User: What chemical problem does this site pose for a binder?

Model: The target, a type I restriction enzyme HsdR N-terminal domain-containing protein from Gammaproteobacteria, presents strands carrying aromatic side chains beside arginine-rich loops. A binder must satisfy exposed backbone groups, cover rings and accommodate positive charge, all while competing with water.

User: These are the sequences, with a 74-residue minibinder as the starting design.

Target: MASEADTRANYIDPALRAAHWLPCHIIREHYFTDGRKMAGGVRGRRCFVDYLLHKDNRYLAVVEAKKESEHPTKGLQQAIDYAKKLRVRFVYSSNGKQTYEFDLETGKGNYIEFYPTPVELEKRCAGGSTDLSQELRNIHVQNLKRQAN

Starting binder: SKREEIRAKVELFYKSDPKIKKATVMFPNGDEDGPAIIVKVKDKRDKKKVREEAFDFIDEVEDELGVDISLSIQ

Computed backbone of the complex, before any changes:
């Protein structure tokens, strides 16, 4: 029987390790508040993501585990909403058999066989966007740091 | 600075808590208004209590400094 916990332990964790995600790059059960400035000043409810992938002081992706019996995109819209609030570009949703990638910048999603490496995701965040927005400049903080060094 | 103030508050809050192995503050994407607190407990059975205590602390800091703090308990 493949629960969400089995999906995390038997499929997602090994797959992230195989893609060179170190334990220090993976935050699990990361809690955040749904909106800081709601009408009437009411604090939003607490939410969390199963995995938050980060490197070099940047959030890169969220990963959501599903039961093996569930469609890999079950709850994908909720995961996208969470990624928007966390200002994360990539969403991964997996039931252990299939993994779906959604790129918030392009609005496109695809099934993938392997997770990208941290270097690959950093590169995609730093220069892969076709839209050079203020957010993209803020994400490119490492380019400014490289110039200073 | 706001970063230093947040780090000091977190350090002080957990300084004498015997349940805590390590507490780390990060400012992802350079966002001084969106800090993340990563708390490692000595015993995973204490995670729920530590989380609830952290939420109370977080509410106070958010109200005082106008920040939006995220949390992970490990």
């Amino acid at each position: 029987m493949a629960s969400e916990a089995d999906t995390r332990a038997n499929y997602i964790d090994p797959a992230l390790r195989a893609a060179h995600w170190l334990p220090c790059h993976i935050i699990r059960e990361h809690y955040f508040t749904d909106g800081r400035k709601m009408a009437g000043g009411v604090r939003g409810r607490r939410c969390f993501v199963d995995y938050l992938l980060h490197k070099d002081n940047r959030y890169l992706a969220v990963v959501e585990a599903k039961k093996e019996s569930e469609h890999p995109t079950k709850g994908l819209q909720q995961a996208i909403d969470y990624a928007k609030k966390l200002r994360v570009r990539f969403v991964y949703s997996s039931n252990g058999k299939q993994t779906y990638e959604f790129d918030l910048e392009t609005g496109k999603g695809n099934y993938i066989e392997f997770y990208p490496t941290p270097v690959e995701l950093e590169k995609r965040c730093a220069g892969g966007s076709t839209d050079l927005s203020q957010e993209l400049r803020n994400i490119h903080v490492q380019n400014l740091k490289r110039q200073a060094n | 600075s706001k970063r230093e103030e947040i780090r000091a508050k977190v350090e002080l809050f957990y300084k004498s808590d015997p349940k805590i192995k390590k507490a780390t503050v990060m400012f992802p994407n350079g966002d001084e208004d969106g800090p993340a607190i990563i708390v490692k407990v000595k015993d995973k059975r204490d995670k729920k209590k530590v989380r609830e205590e952290a939420f109370d602390f977080i509410d106070e800091v958010e109200d005082e400094l106008g920040v939006d703090i995220s949390l992970s308990i490990q």

How do they fit together?

Model: Every structure and outcome here is a computed prediction, untested by experiment. The binder's third strand pairs with the target backbone at Tyr31. Its second helix faces the target's Tyr31, Arg43 and Arg46, and the loop after its first strand lies along the target's Asn57, Tyr59 and Arg87. Each trial is compared with the working design, the best so far.

User: What does L71M do in the binder's third strand?

Model: Predicted affinity is essentially unchanged, so Leu71 stays. Methionine makes the same backbone hydrogen bond with target Tyr31, an interaction that needs no particular side chain. Binder Asn29 and Ser72 lose hydrogen bonds to the target backbone, at no evident net cost.

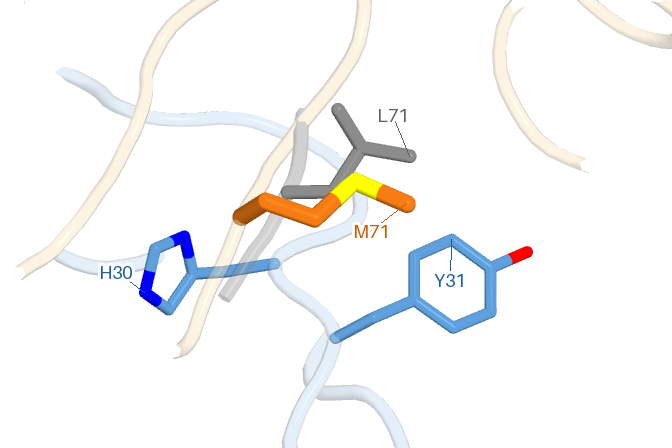
L71M beside target His30 and Tyr31, with the old side chain gray, the new one orange and target residues blue. These views use one predicted model apiece and draw its polar contacts as dashes; the text counts only contacts that most of the models share.

User: What about N29D with G34E, in the loop after the first strand?

Model: The pair is predicted to stabilize the complex and enters the working design. Asp29 keeps the backbone bond to target Asn57 but gives up asparagine's contacts with target Arg58 and Tyr59. Glu34 forms a salt bridge with target Arg87, where glycine had no steady contact, and binder Lys47 now pairs with target Glu29. Added negative charge plausibly suits this basic surface, though neither change can be credited alone.

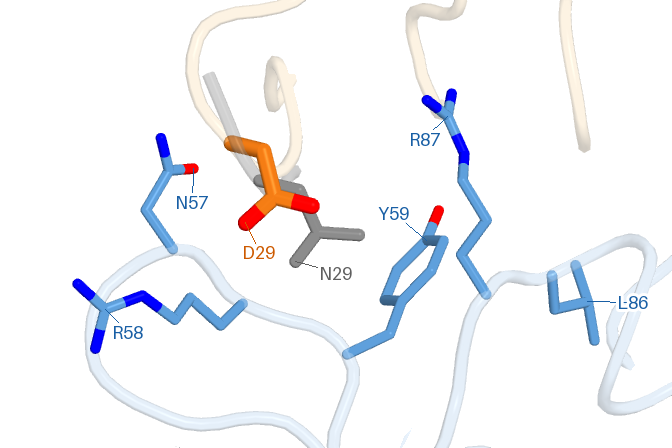
N29D with target Asn57, Arg58, Tyr59, Leu86 and Arg87.

User: And D63E together with S72Q?

Model: Predicted affinity decreases sharply, and both are dropped. In the second helix, Asp63 formed a salt bridge with target Arg43, while Ser72 in the third strand hydrogen-bonded to the backbone of target Arg28. Longer side chains might overshoot these partners, but the variant cannot be placed reliably, leaving the cause open.

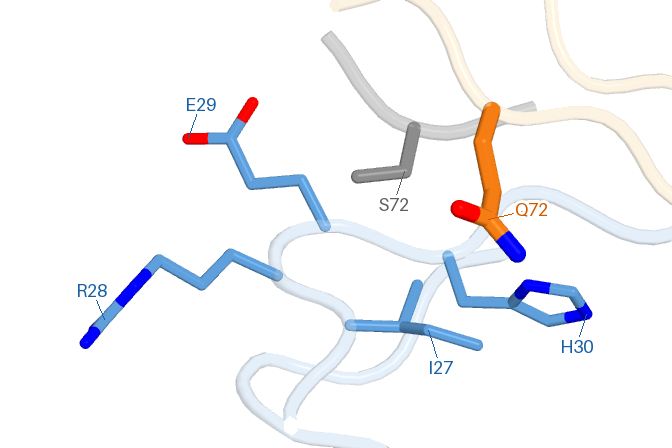
S72Q near target Ile27, Arg28, Glu29 and His30.

User: How does M26T fare in the first strand?

Model: It is predicted to destabilize the complex severely, so Met26 remains. Methionine rests against target His54, and with threonine no trustworthy arrangement emerges. A short, polar side chain may be unable to replace that long nonpolar reach.

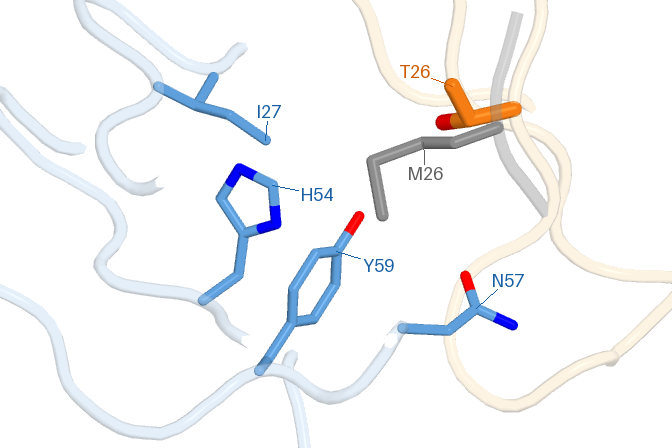
M26T among target Ile27, His54, Asn57 and Tyr59.

User: What happens with F27L, in the adjoining loop?

Model: The change is computed to be neutral and is not kept. Phe27 hydrogen-bonds through its backbone to target Asn57, which leucine only grazes. Binder Asp31 and Glu34 lose their salt bridges to target Arg87, while binder Glu32 settles against it and Met26 gains contact with target Asn57 and Tyr59. These shifts may offset each other.

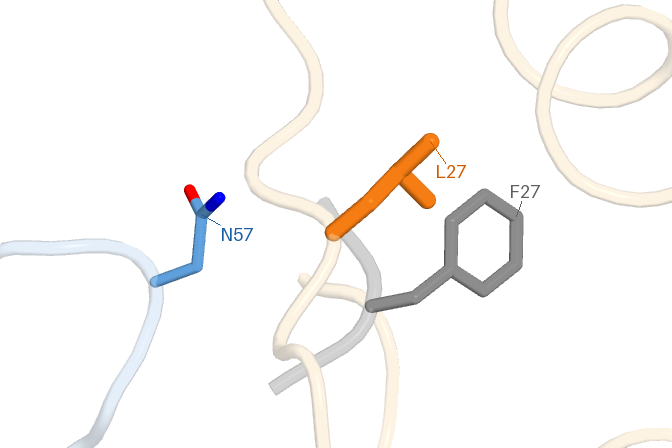
F27L beside target Asn57.

User: And V67I, in the loop before the third strand?

Model: Predicted affinity holds level, and Val67 stays. Valine has no steady target contact, and isoleucine's extra carbon merely brushes target Arg36, probably burying too little surface to matter.

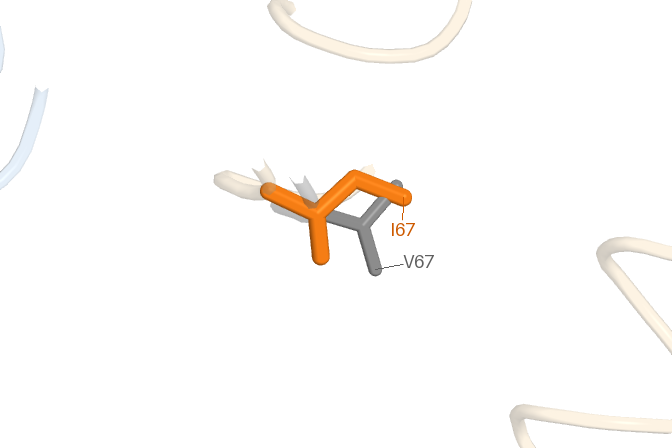
V67I, with no target residue close enough to be drawn.

User: What comes of D29S with L71F?

Model: This combination is computed to be unfavorable and is set aside. Phe71 keeps the strand pairing, lies against target Tyr31 and adds a backbone hydrogen bond with target His30. Ser29, however, trades the backbone bond to target Asn57 for contact with target Arg87. Nearby, binder Met26, Phe27 and Asp31 lose their hold on target His54, Asn57 and Arg87, respectively. The loop's rearrangement may outweigh the gains, whichever change drives it.

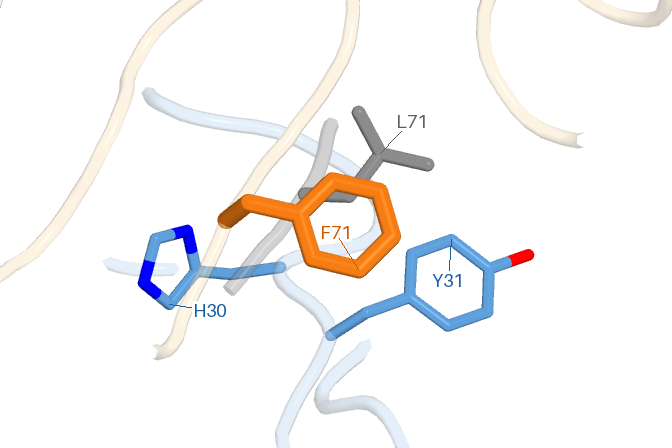
L71F with target His30 and Tyr31.

User: What does F55L do in the second helix?

Model: Predicted affinity decreases steeply, so Phe55 is retained. Its ring sits against target Tyr31 and Arg46, whereas leucine loses the tyrosine and scarcely reaches the arginine. A flat aromatic face suits both a neighboring ring and a guanidinium group, so nonpolar character alone seems insufficient.

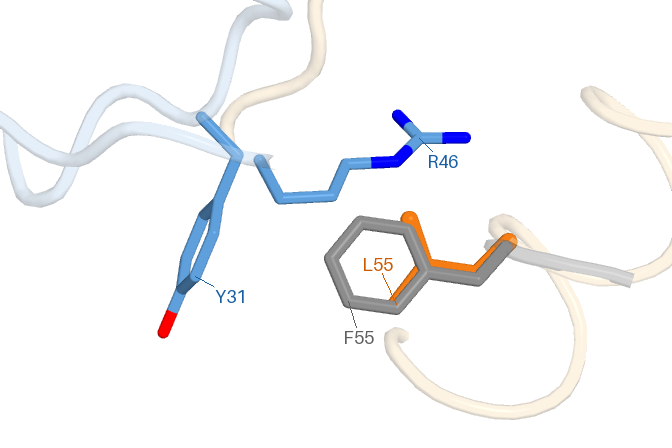
F55L with target Tyr31 and Arg46.

User: How about M26V with L71T?

Model: Together they are predicted to destabilize the complex, and neither is kept. Val26 loses methionine's contact with target His54, while Thr71 preserves the backbone bond to target Tyr31. Binder Lys47 loses its salt bridge to target Glu29, and Asp68 gains one with target Arg36. The result fits a need for length at position 26, although the polar threonine could also contribute.

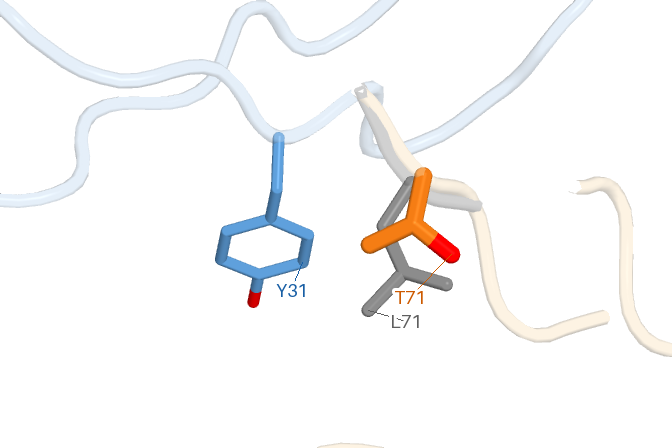
L71T near target Tyr31, with the old binder laid onto the new pose.

User: What if the loop takes F27Y?

Model: That is computed to be unfavorable, and Phe27 stays. Tyrosine makes the same backbone hydrogen bond to target Asn57, so the contacts do not explain the cost of its hydroxyl.

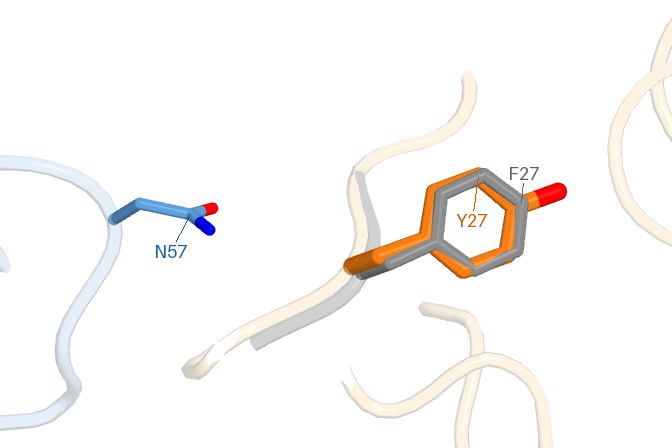
F27Y beside target Asn57.

User: And E62D, in the second helix?

Model: Predicted affinity increases, and Asp62 joins the working design. It keeps glutamate's salt bridge with target Arg43 and also nestles against that residue, while binder Asp68 gains a hydrogen bond to target Thr33. The shorter side chain may let the basic loop sit closer with less flexibility to restrain.

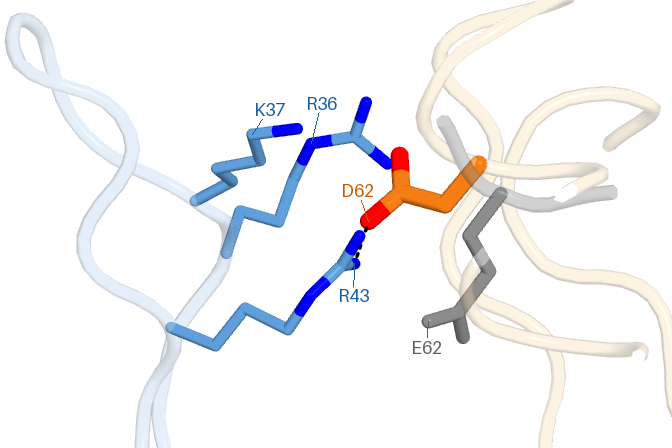
E62D with target Arg36, Lys37 and Arg43.

User: What about R51D and D59Y in that same helix?

Model: They are predicted to destabilize the complex strongly and are discarded. Arg51 lay against target Tyr31, and Asp59 formed salt bridges with target Arg43 and Arg46, plus a backbone hydrogen bond with Arg43. The variant has no dependable placement. Losing either the long side chain or the carboxylate could be responsible.

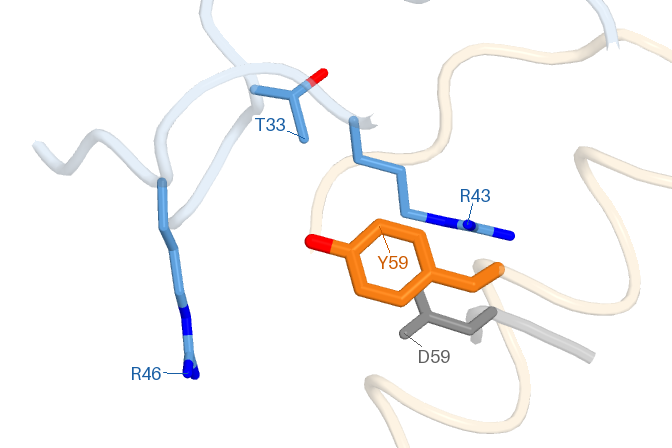
D59Y near target Thr33, Arg43 and Arg46.

User: How does K47R turn out, earlier in the helix?

Model: Predicted affinity is about the same, so Lys47 remains. Lysine's salt bridge with target Glu29 disappears and arginine finds no steady partner, suggesting that this bridge contributes little.

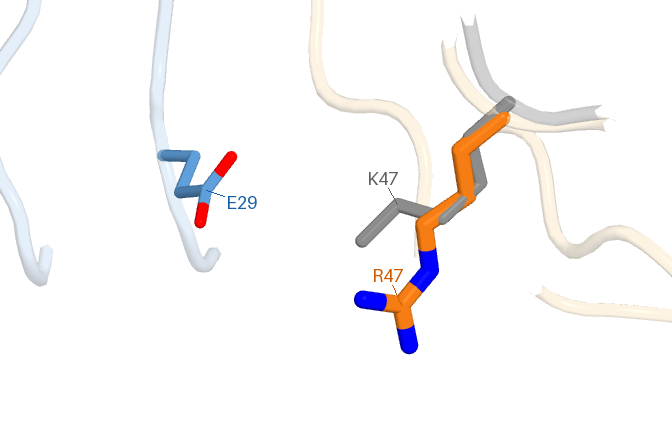
K47R beside target Glu29.

User: And F27Y combined with D59E?

Model: The pair is computed to be highly unfavorable and is left out. Tyr27 keeps the backbone bond to target Asn57. Glu59 retains the salt bridges with target Arg43 and Arg46 but loses the backbone hydrogen bond with Arg43. F27Y alone cost less, in an earlier working design, which hints that the longer acid adds a penalty of its own.

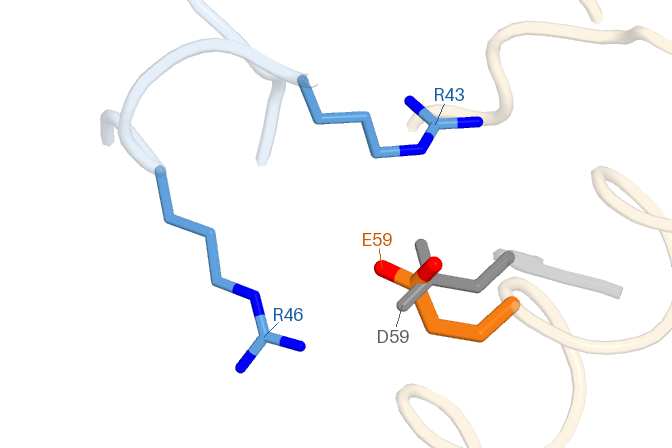
D59E with target Arg43 and Arg46.

User: What follows from E34A with K47Y?

Model: A large decrease in predicted affinity, so both are rejected. Ala34 cannot form the loop's salt bridge to target Arg87, and Tyr47 replaces the salt bridge to target Glu29 with a hydrogen bond. Each of those bridges has vanished before without a net penalty, so their loss is an incomplete explanation. Removing charge at both positions, or adding tyrosine's bulk, may matter.

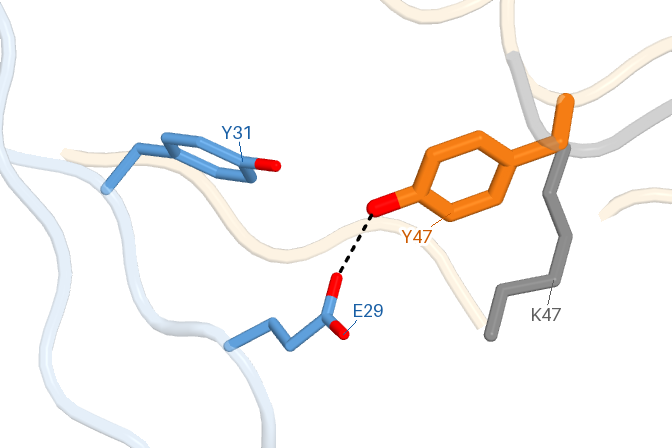
K47Y near target Glu29 and Tyr31.

User: What does L71V do in the third strand?

Model: It is predicted to stabilize the complex, and the working design takes Val71. The backbone bond to target Tyr31 is unchanged, so no new contact accounts for the gain. Valine is nonpolar and beta-branched, and may steady the strand for pairing. Threonine shares the branching, but it is polar and appeared only alongside M26V.

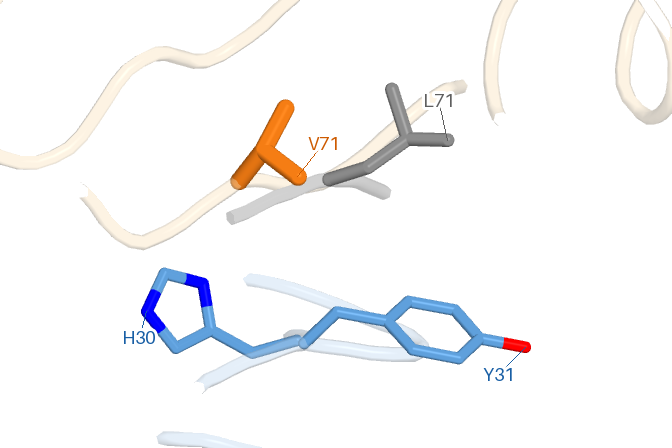
L71V with target His30 and Tyr31.

User: And D56P, within the second helix?

Model: The change is computed to be neutral and is not adopted. Neither residue makes steady contact with the target. Proline usually disrupts helices, so this result is weak evidence that the fold would tolerate it.

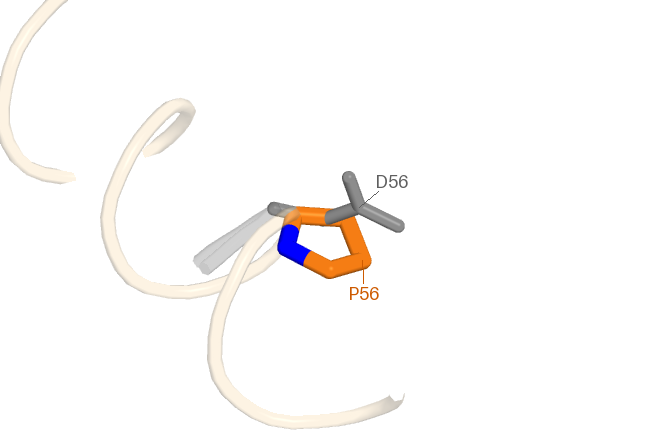
D56P, with no target residue near enough to be drawn.

User: What about D68N, just before the third strand?

Model: Predicted affinity hardly moves, and Asp68 stays. Asparagine keeps the hydrogen bond to target Thr33 but loses contact with target Arg36, and binder Glu34 loses its bridge to target Arg87. A charge at position 68 appears dispensable.

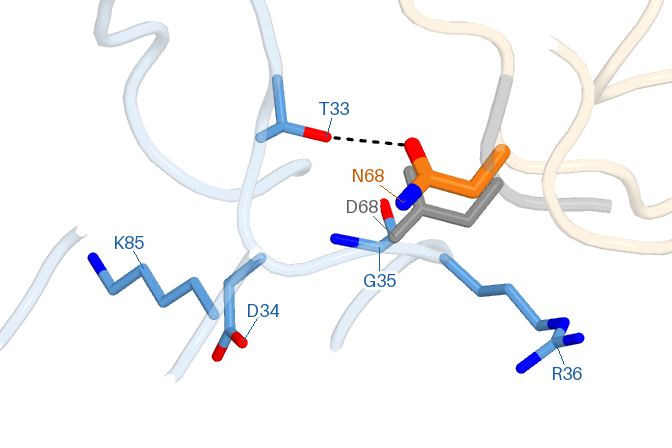
D68N among target Thr33, Asp34, Gly35, Arg36 and Lys85.

User: How do A36N and G66D fare together?

Model: Predicted affinity decreases, and neither is carried forward. In the second strand, Asn36 only skims target Ile27, His30 and Tyr59, much as alanine skimmed the latter two. In the loop after the second helix, Asp66 loses glycine's backbone hydrogen bond to target Arg36 and just grazes target Lys37. Binder Asp68 also slips off that arginine. The turn may need glycine's flexibility, though asparagine could be costly too.

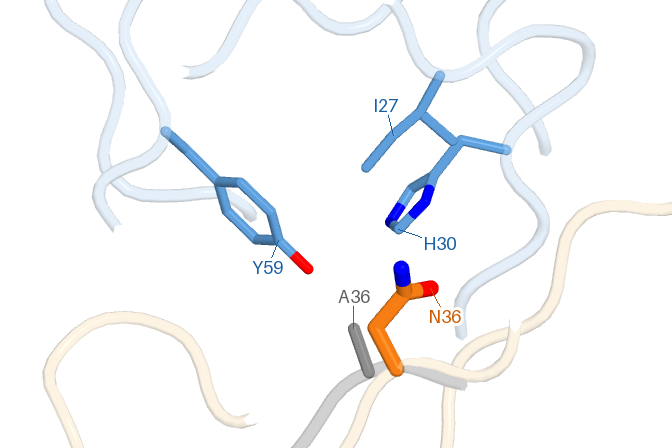
A36N near target Ile27, His30 and Tyr59.

User: Which design is best overall?

Model: The one carrying N29D, G34E, E62D and L71V, which is computed to be far more favorable than the start and has a confidently modelled interface.

Final binder: SKREEIRAKVELFYKSDPKIKKATVMFPDGDEDEPAIIVKVKDKRDKKKVREEAFDFIDEVDDELGVDISVSIQ

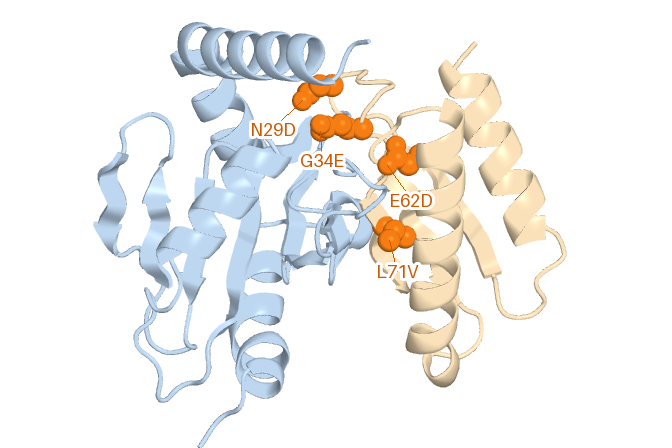
The final complex, with the target pale blue, the binder pale orange and side chains that differ from the start as orange spheres.

User: So what does this target want from a binder?

Model: The predictions favor a strand paired with target Tyr31, with valine at binder position 71 and the flanking Ser70 and Ser72 hydrogen-bonding to target His30 and Arg28. They favor aromatic Phe55 against target Tyr31 and Arg46, and long, nonpolar Met26 against target His54. Short acids at binder positions 59, 62 and 63 meet the target's Arg36, Lys37, Arg43 and Arg46, with Asp62 the best supported. The binder's loop holds target Asn57 through the backbone at Phe27 and Asp29, and offers Asp31 and Glu34 to target Arg87.

The predictions argue against shortening Met26, removing the ring of Phe55 or putting tyrosine at position 27. Lengthening the helix's aspartates or replacing Arg51, Gly66 or Ser72 also looks risky, though much of that evidence comes from paired changes.